The target was an archaeal methylated-DNA--protein-cysteine methyltransferase, possibly a single domain of it: MISLKEKINSSLKSLPKGKLTTYKSLAKKFDSHPRAVARILATNRDKSVPCYKVIRSDGKLGGYNKLLGKSKEQLIKEDRTS

The starting binder was an antibody Fv: VH: EVQLQESGAELMKPGASVKISCKATGYLFAIHYMEWIKQRPGHSLEWIGEILPAINLIYYNEKVKGKVTFTADASSNTAYMQLSSLTSEDSAVYYCARDKDGIDYWGQGTTLTVSS VL: DIELTQSPATLSVTPGDSVSLSCRASQSVSNYLHWYQQKSHESPRLLIKYATTLESGIPSRFSGSGSGTDFTLSINSVETEDFGVYFCQQSEPLPLTFGGGTKLDIK

Folding the sequences together gives this model.
Amino acid sequence: MISLKEKINSSLKSLPKGKLTTYKSLAKKFDSHPRAVARILATNRDKSVPCYKVIRSDGKLGGYNKLLGKSKEQLIKEDRTS
Amino acid sequence: EVQLQESGAELMKPGASVKISCKATGYLFAIHYMEWIKQRPGHSLEWIGEILPAINLIYYNEKVKGKVTFTADASSNTAYMQLSSLTSEDSAVYYCARDKDGIDYWGQGTTLTVSS
Amino acid sequence: DIELTQSPATLSVTPGDSVSLSCRASQSVSNYLHWYQQKSHESPRLLIKYATTLESGIPSRFSGSGSGTDFTLSINSVETEDFGVYFCQQSEPLPLTFGGGTKLDIK
């Protein structure tokens, strides 16, 4: 049995370089709610999961737990150019 | 339904500037890169650059550095490309296009003709 | 910049024939290679994404193969609606680059 957290983490790791997704899209994909997705991402401690790639469907960034020591915006930019 | 509607054809004189608009409907404008692509008659497609509207992240092809400026207005879901100091080399069809997993939706193209 | 070389430049076929179009990259692009069709006076249309994945709504007679530097677009049993120009495009790294195109003419 695969937890919601594991499903979200796997989905984020499979995103191509430079691509973003939304809390709403992940919630819909896994039959959950955007706030539940946001809670899971806020508590993430696995540096290999690119939580910074998840933004709000209205285009605003939303929160980020600073796991990688950089702003969400900076991480999005670096992902595009790497 | 995803649609990208570009502004109409332009006839310009050398040295002028032009601003081409691209209005997006039917998808989350802010989170997908908008590509700008040039095609001269009988030539292949040439990437001009892209913008990510959510954070105003812009990349230009080095070959067009200084000629092109991208902007986006999230409130109107509209992207803009301004070309300056026009020459005959700028005569082409210009596409805006959404890049999701590949460039899956293209505007209808804006024909720019630069003649003296 | 990554150079994409397409061959042949022009290919003339009879409807019902099967064809293969080649795209070669100057260095590896992994699977970040996409295929487009452009008919006269129209915008390009995405056919194949990530080298092998058929875009939704594209007929199954189109298929893509390859990885790294050598890529192929195949059309099984060409139909009259398939004539036009086919472009490959790589999406990693920047700048994005396109091949020179292969013109598919229907006899």

Binder residues carry H: or L: for the heavy or light chain, numbered sequentially along each; target residues have no prefix. The site combined two loops, Pro16 to Thr22 and Ile55 to Leu61, with a helical face from Glu73 to Thr81. It offered positive charges at Lys17, Lys19 and Arg80, and hydrophobic surface at Leu20, Ile55, Leu61 and Ile76. All structures and binding outcomes here were computed, not measured.

With H:L57K, H:Y59W and L:Y32V in place, the target was predicted to be engaged worse than by the starting design. H:Leu57 had rested against Lys77, H:Tyr59 had hydrogen-bonded to that residue's backbone and lain against Arg80 and Thr81, and L:Tyr32 had grazed Pro16 and Lys17. The mutant gave no reliable pose. A lysine beside Lys77 may have been repelled, but no edit was isolated.

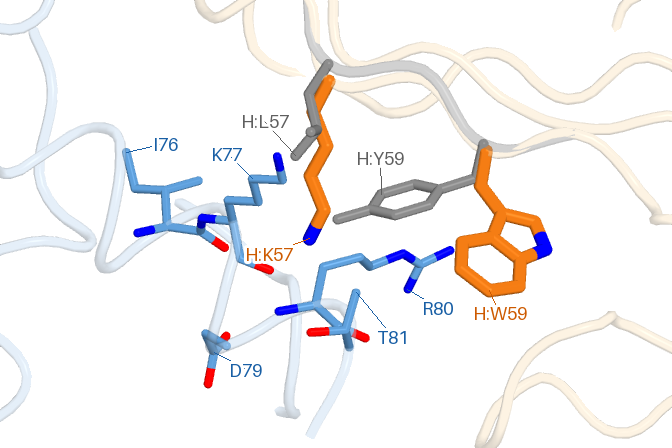
H:Y59W and H:L57K near Lys77, Arg80 and Thr81, laid onto the earlier pose, with old side chains gray, new ones orange and target residues blue. The close-ups each come from a single predicted structure, whose polar contacts are dashed; the description keeps to bonds found in a majority of the models.

Under H:L57P, H:D99R and L:Y32K, the modelled interface became weaker, again without a dependable pose. H:Asp99 in CDR-H3 had formed a salt bridge with Lys19. Reversing that charge and adding a lysine near Lys17 plausibly clashed with the basic loop, while proline may have distorted CDR-H2.

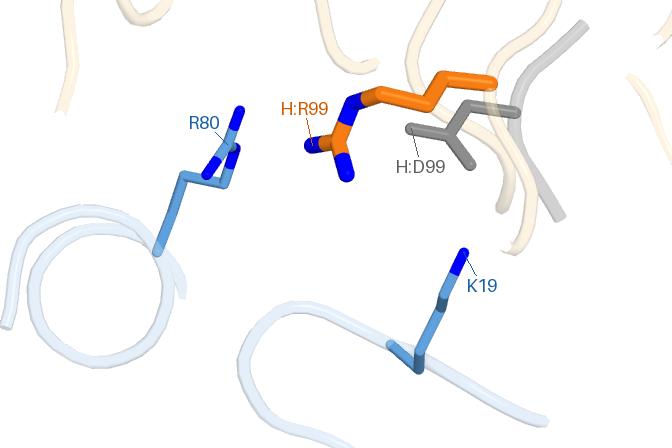
H:D99R with Lys19 and Arg80.

For the mutant carrying H:A54I, predicted association was favored over the starting design. The alanine in CDR-H2 had hardly reached Ile55 and Gly59; isoleucine packed against both, and against Lys60 and Leu61. Filling this largely nonpolar space apparently outweighed the loss of a salt bridge from H:Glu35 to Arg80. This mutant became the working design.

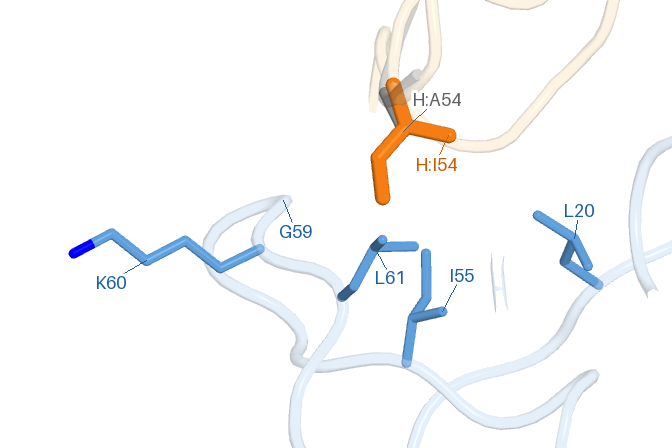
H:A54I with Ile55, Gly59, Lys60 and Leu61.

With H:Y33F, the target was predicted to be held less well than by the working design. The CDR-H1 ring still lay against Arg80 and now also met Gly18. The missing hydroxyl presumably suited these polar surroundings, although no specific bond accounted for the result.

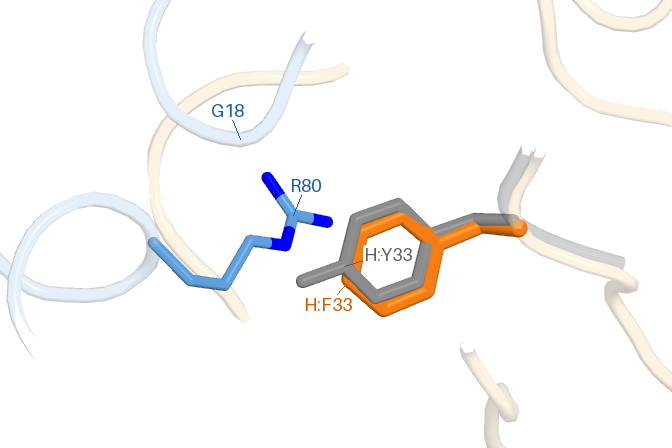
H:Y33F with Gly18 and Arg80.

Under H:I54M, the computed interface became much weaker, and no trustworthy pose replaced the isoleucine's packing from Ile55 to Leu61. Methionine is also hydrophobic, but longer and more flexible, which suggested that this spot needed a compact, branched shape.

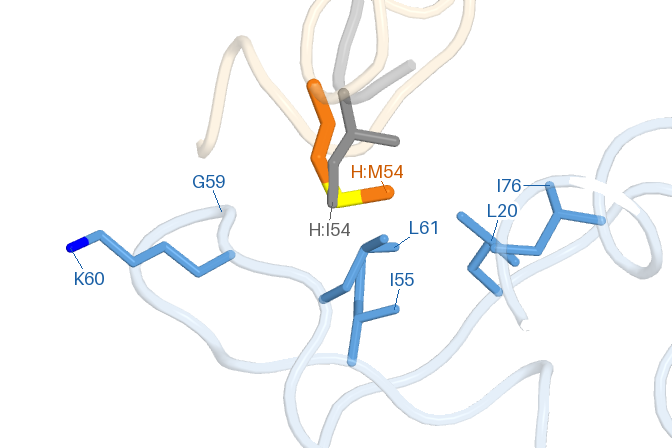
H:I54M with Ile55, Gly59, Lys60 and Leu61.

For the mutant carrying H:I31F, H:Y33D and H:L57I, predicted association was strongly disfavored. The original side chains had covered Leu20 and Ile55, Arg80, and Lys77, respectively; the new ones could not be placed with confidence. Crowding at H:31 or loss of the ring at H:33 could have been responsible.

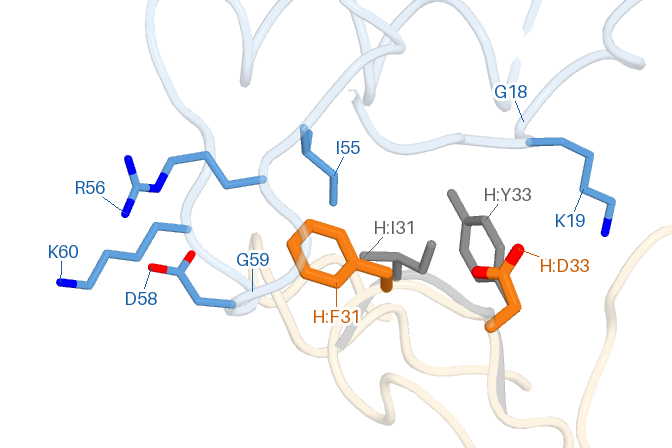
H:I31F and H:Y33D near Gly18, Lys19 and Ile55, laid onto the earlier pose.

With H:D101S, L:Y32D and L:L94P, modelled engagement was far worse, and the pose was uncertain. H:Asp101 and L:Tyr32 had only skimmed the loop around Pro16, whereas L:Leu94 had leaned on Arg80. Proline may have removed that support or bent CDR-L3, though the other edits could share the blame.

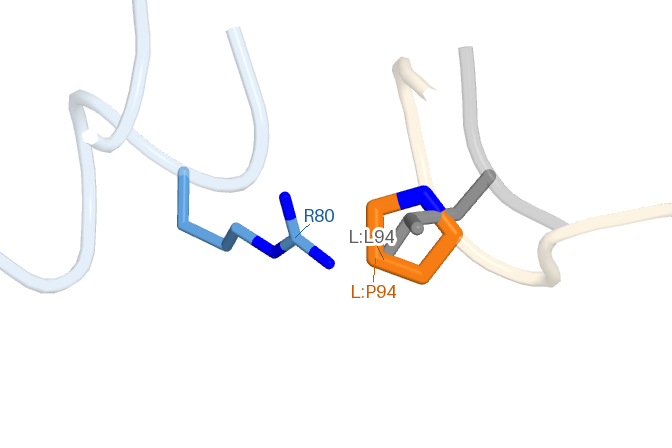
L:L94P with Arg80.

Under H:A30S, H:D101I and L:E92I, the predicted interface became stronger. H:Ser30, like the alanine, only brushed Gly59, and L:Ile92 lay along Lys17 as the glutamate had. H:Ile101 packed against Pro16 and Lys19, which the aspartate had scarcely reached. Elsewhere, H:Glu35 regained Arg80, and L:Tyr32 settled against Lys17 and hydrogen-bonded to its backbone. Nonpolar cover for the proline ring and lysine stem was a plausible, unproven source of the gain. All three edits joined the working design.

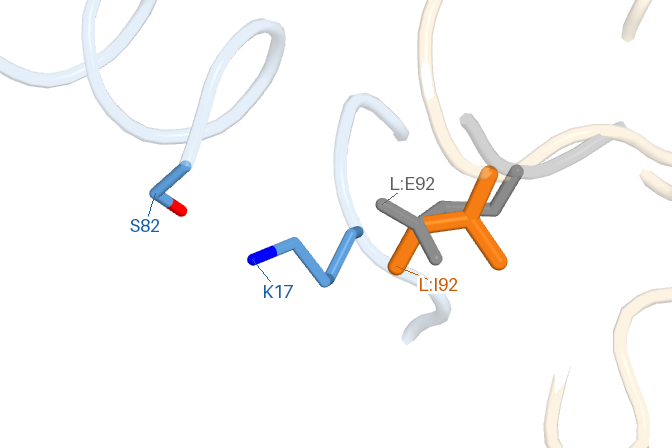
L:E92I with Lys17 and Ser82.

For the mutant carrying H:Y33F on this new background, predicted association was heavily disfavored. The ring stayed on Arg80, but the H:Glu35 salt bridge and the L:Tyr32 hydrogen bond both disappeared. The hydroxyl may have helped position neighboring polar groups.

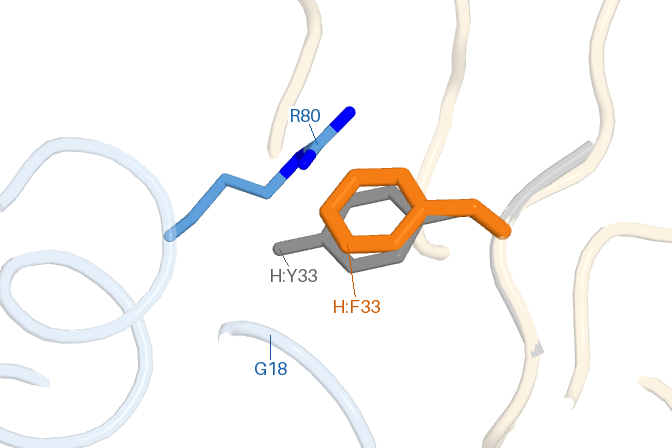
H:Y33F with Gly18 and Arg80.

With L:L94A, the target was predicted to be engaged worse than by the working design. Leucine had lain against Arg80, while alanine made no lasting target contact, probably being too short. L:Tyr32 also let go of Lys17, and new packing between H:Ile31 and Leu20 did not compensate.

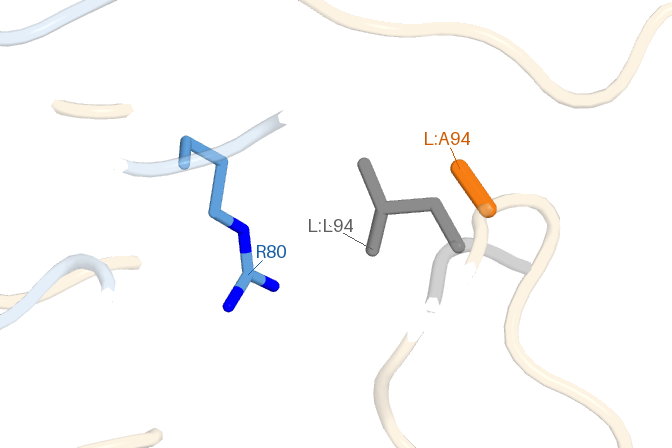
L:L94A with Arg80.

Under L:I92D, the modelled interface became stronger. Nonpolar contact with Lys17 gave way to a salt bridge, and H:Ile31 picked up Leu20. Pairing the lysine's charge seemed to be worth more than the losses: the H:Glu35 bridge to Arg80 and the hold of L:Tyr32 on Lys17. The working design took on this edit.

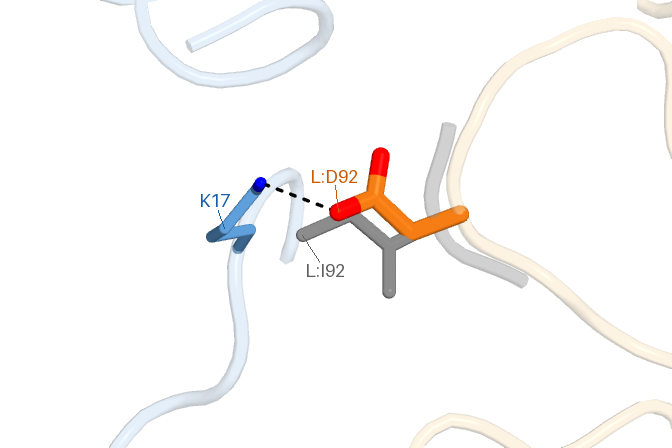
L:I92D with Lys17.

For the mutant carrying H:I55D, H:K100Q and H:I101L, predicted association was sharply disfavored, with no credible pose. H:Ile55 had sat against Leu61, Glu73 and Ile76, H:Lys100 had bonded to Lys19 through its backbone, and H:Ile101 had covered Pro16 and Lys19. An aspartate among hydrophobic residues and beside Glu73 was the likeliest problem, though it was not tested alone.

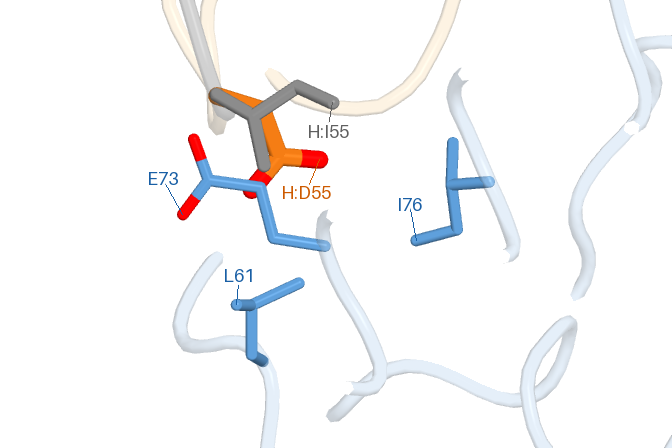
H:I55D with Leu61, Glu73 and Ile76, laid onto the earlier pose.

With H:Y33F added to the design containing L:Asp92, computed engagement was worse. Phenylalanine met Arg80 just as tyrosine had, so the contacts did not explain the preference for the hydroxyl.

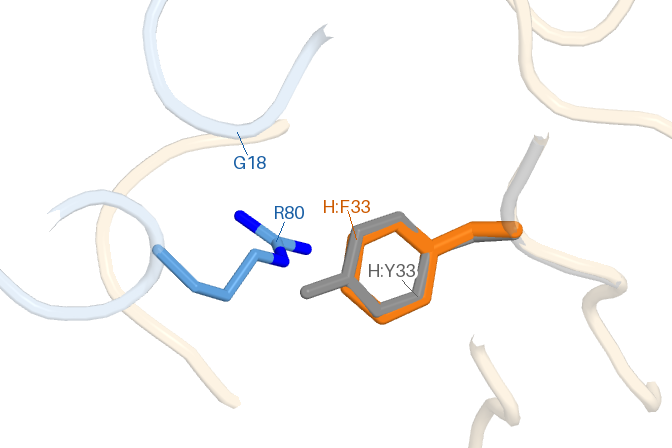
H:Y33F with Gly18 and Arg80.

Under H:L28I, H:Y33F and L:L96Y, the predicted interface became neither clearly stronger nor weaker. H:28 stayed on Ser57 and H:33 on Arg80, while L:Tyr96 hydrogen-bonded to Arg80, which the leucine had only grazed. H:Ser30 gained a bond to the Gly59 backbone, and H:Ile31 lost Leu20. The companion edits apparently offset the cost of H:Y33F, perhaps through the new hydroxyl at Arg80. The working design was unchanged.

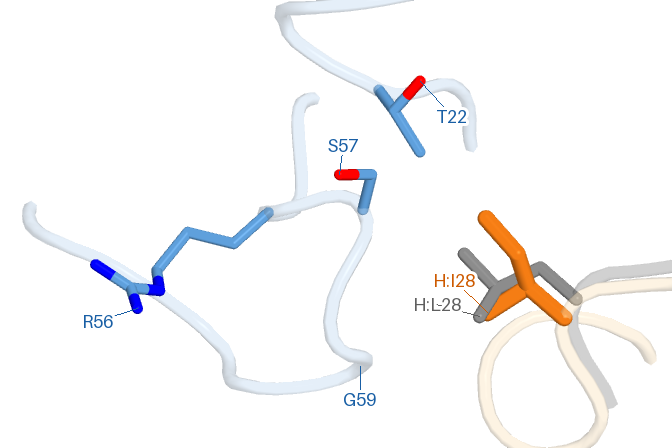
H:L28I with Thr22, Arg56, Ser57 and Gly59.

For the mutant carrying L:D92E, predicted association was disfavored relative to the working design, although the salt bridge with Lys17 survived. Charge alone was evidently insufficient; the shorter aspartate may have made the pair with better geometry or less loss of flexibility.

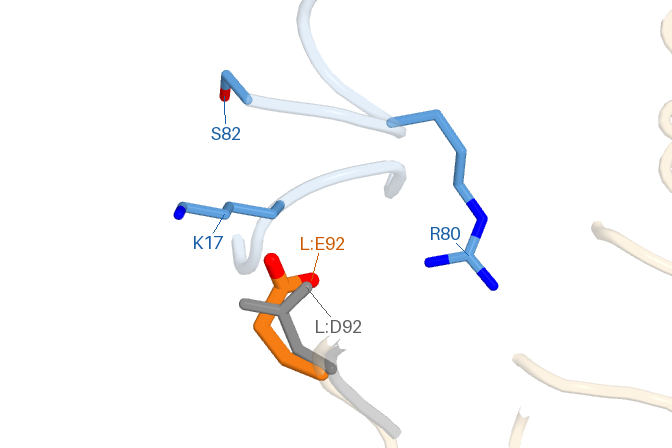
L:D92E with Lys17, Arg80 and Ser82.

With L:D92M, modelled engagement was worse. Methionine traded the salt bridge for packing along Lys17, and L:Tyr32 recovered its hydrogen bond to that residue's backbone. As with isoleucine, nonpolar contact seemed a poorer match than a short acid.

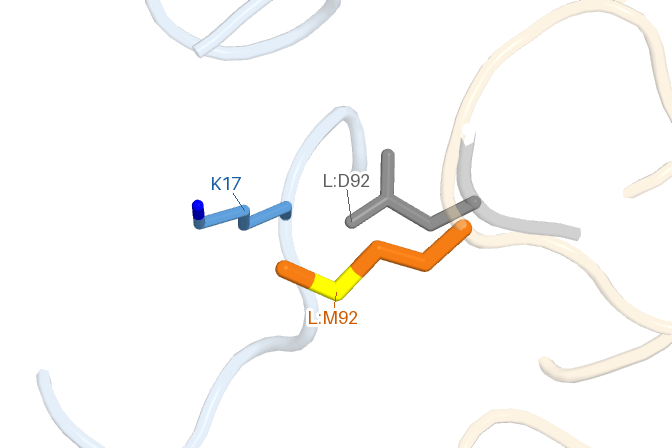
L:D92M with Lys17.

The best design differed from the start by H:A30S, H:A54I, H:D101I and L:E92D. It had a confidently modelled interface and was predicted to bind far better: VH: EVQLQESGAELMKPGASVKISCKATGYLFSIHYMEWIKQRPGHSLEWIGEILPIINLIYYNEKVKGKVTFTADASSNTAYMQLSSLTSEDSAVYYCARDKIGIDYWGQGTTLTVSS VL: DIELTQSPATLSVTPGDSVSLSCRASQSVSNYLHWYQQKSHESPRLLIKYATTLESGIPSRFSGSGSGTDFTLSINSVETEDFGVYFCQQSDPLPLTFGGGTKLDIK

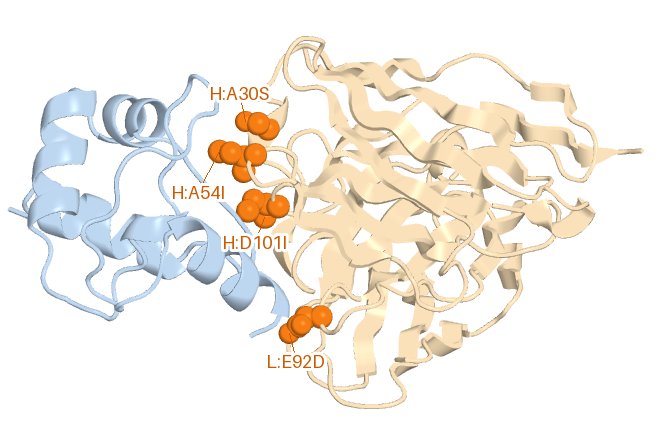
The whole final complex, with the target pale blue, the binder pale orange and side chains that differ from the start as orange spheres.

The predictions favored branched hydrophobic side chains over the target's nonpolar patch. H:Ile54, against Ile55 and Gly59 to Leu61, had direct support, outperforming both alanine and methionine. H:Ile31, H:Leu52 and H:Ile55 completed that cover, and H:Ile101 lay on Pro16 and Lys19, though their individual contributions were not isolated.

The basic residues were best met by acids: L:Asp92 at Lys17, preferred to glutamate, isoleucine or methionine, along with the retained H:Asp99 at Lys19 and H:Glu50 at Arg80. Arg80 also favored being flanked by tyrosine at H:33 and leucine at L:94, with H:Tyr59 alongside. The H:Glu35 bridge and the L:Tyr32 hydrogen bond appeared dispensable.

The predictions argued against removing the H:Tyr33 hydroxyl on its own, shrinking L:Leu94, or swapping H:Ile54 for a longer, flexible chain. Less certainly, since these came in combined edits, they disfavored positive charge near the lysines, an acid at H:55, and proline at H:57 or L:94.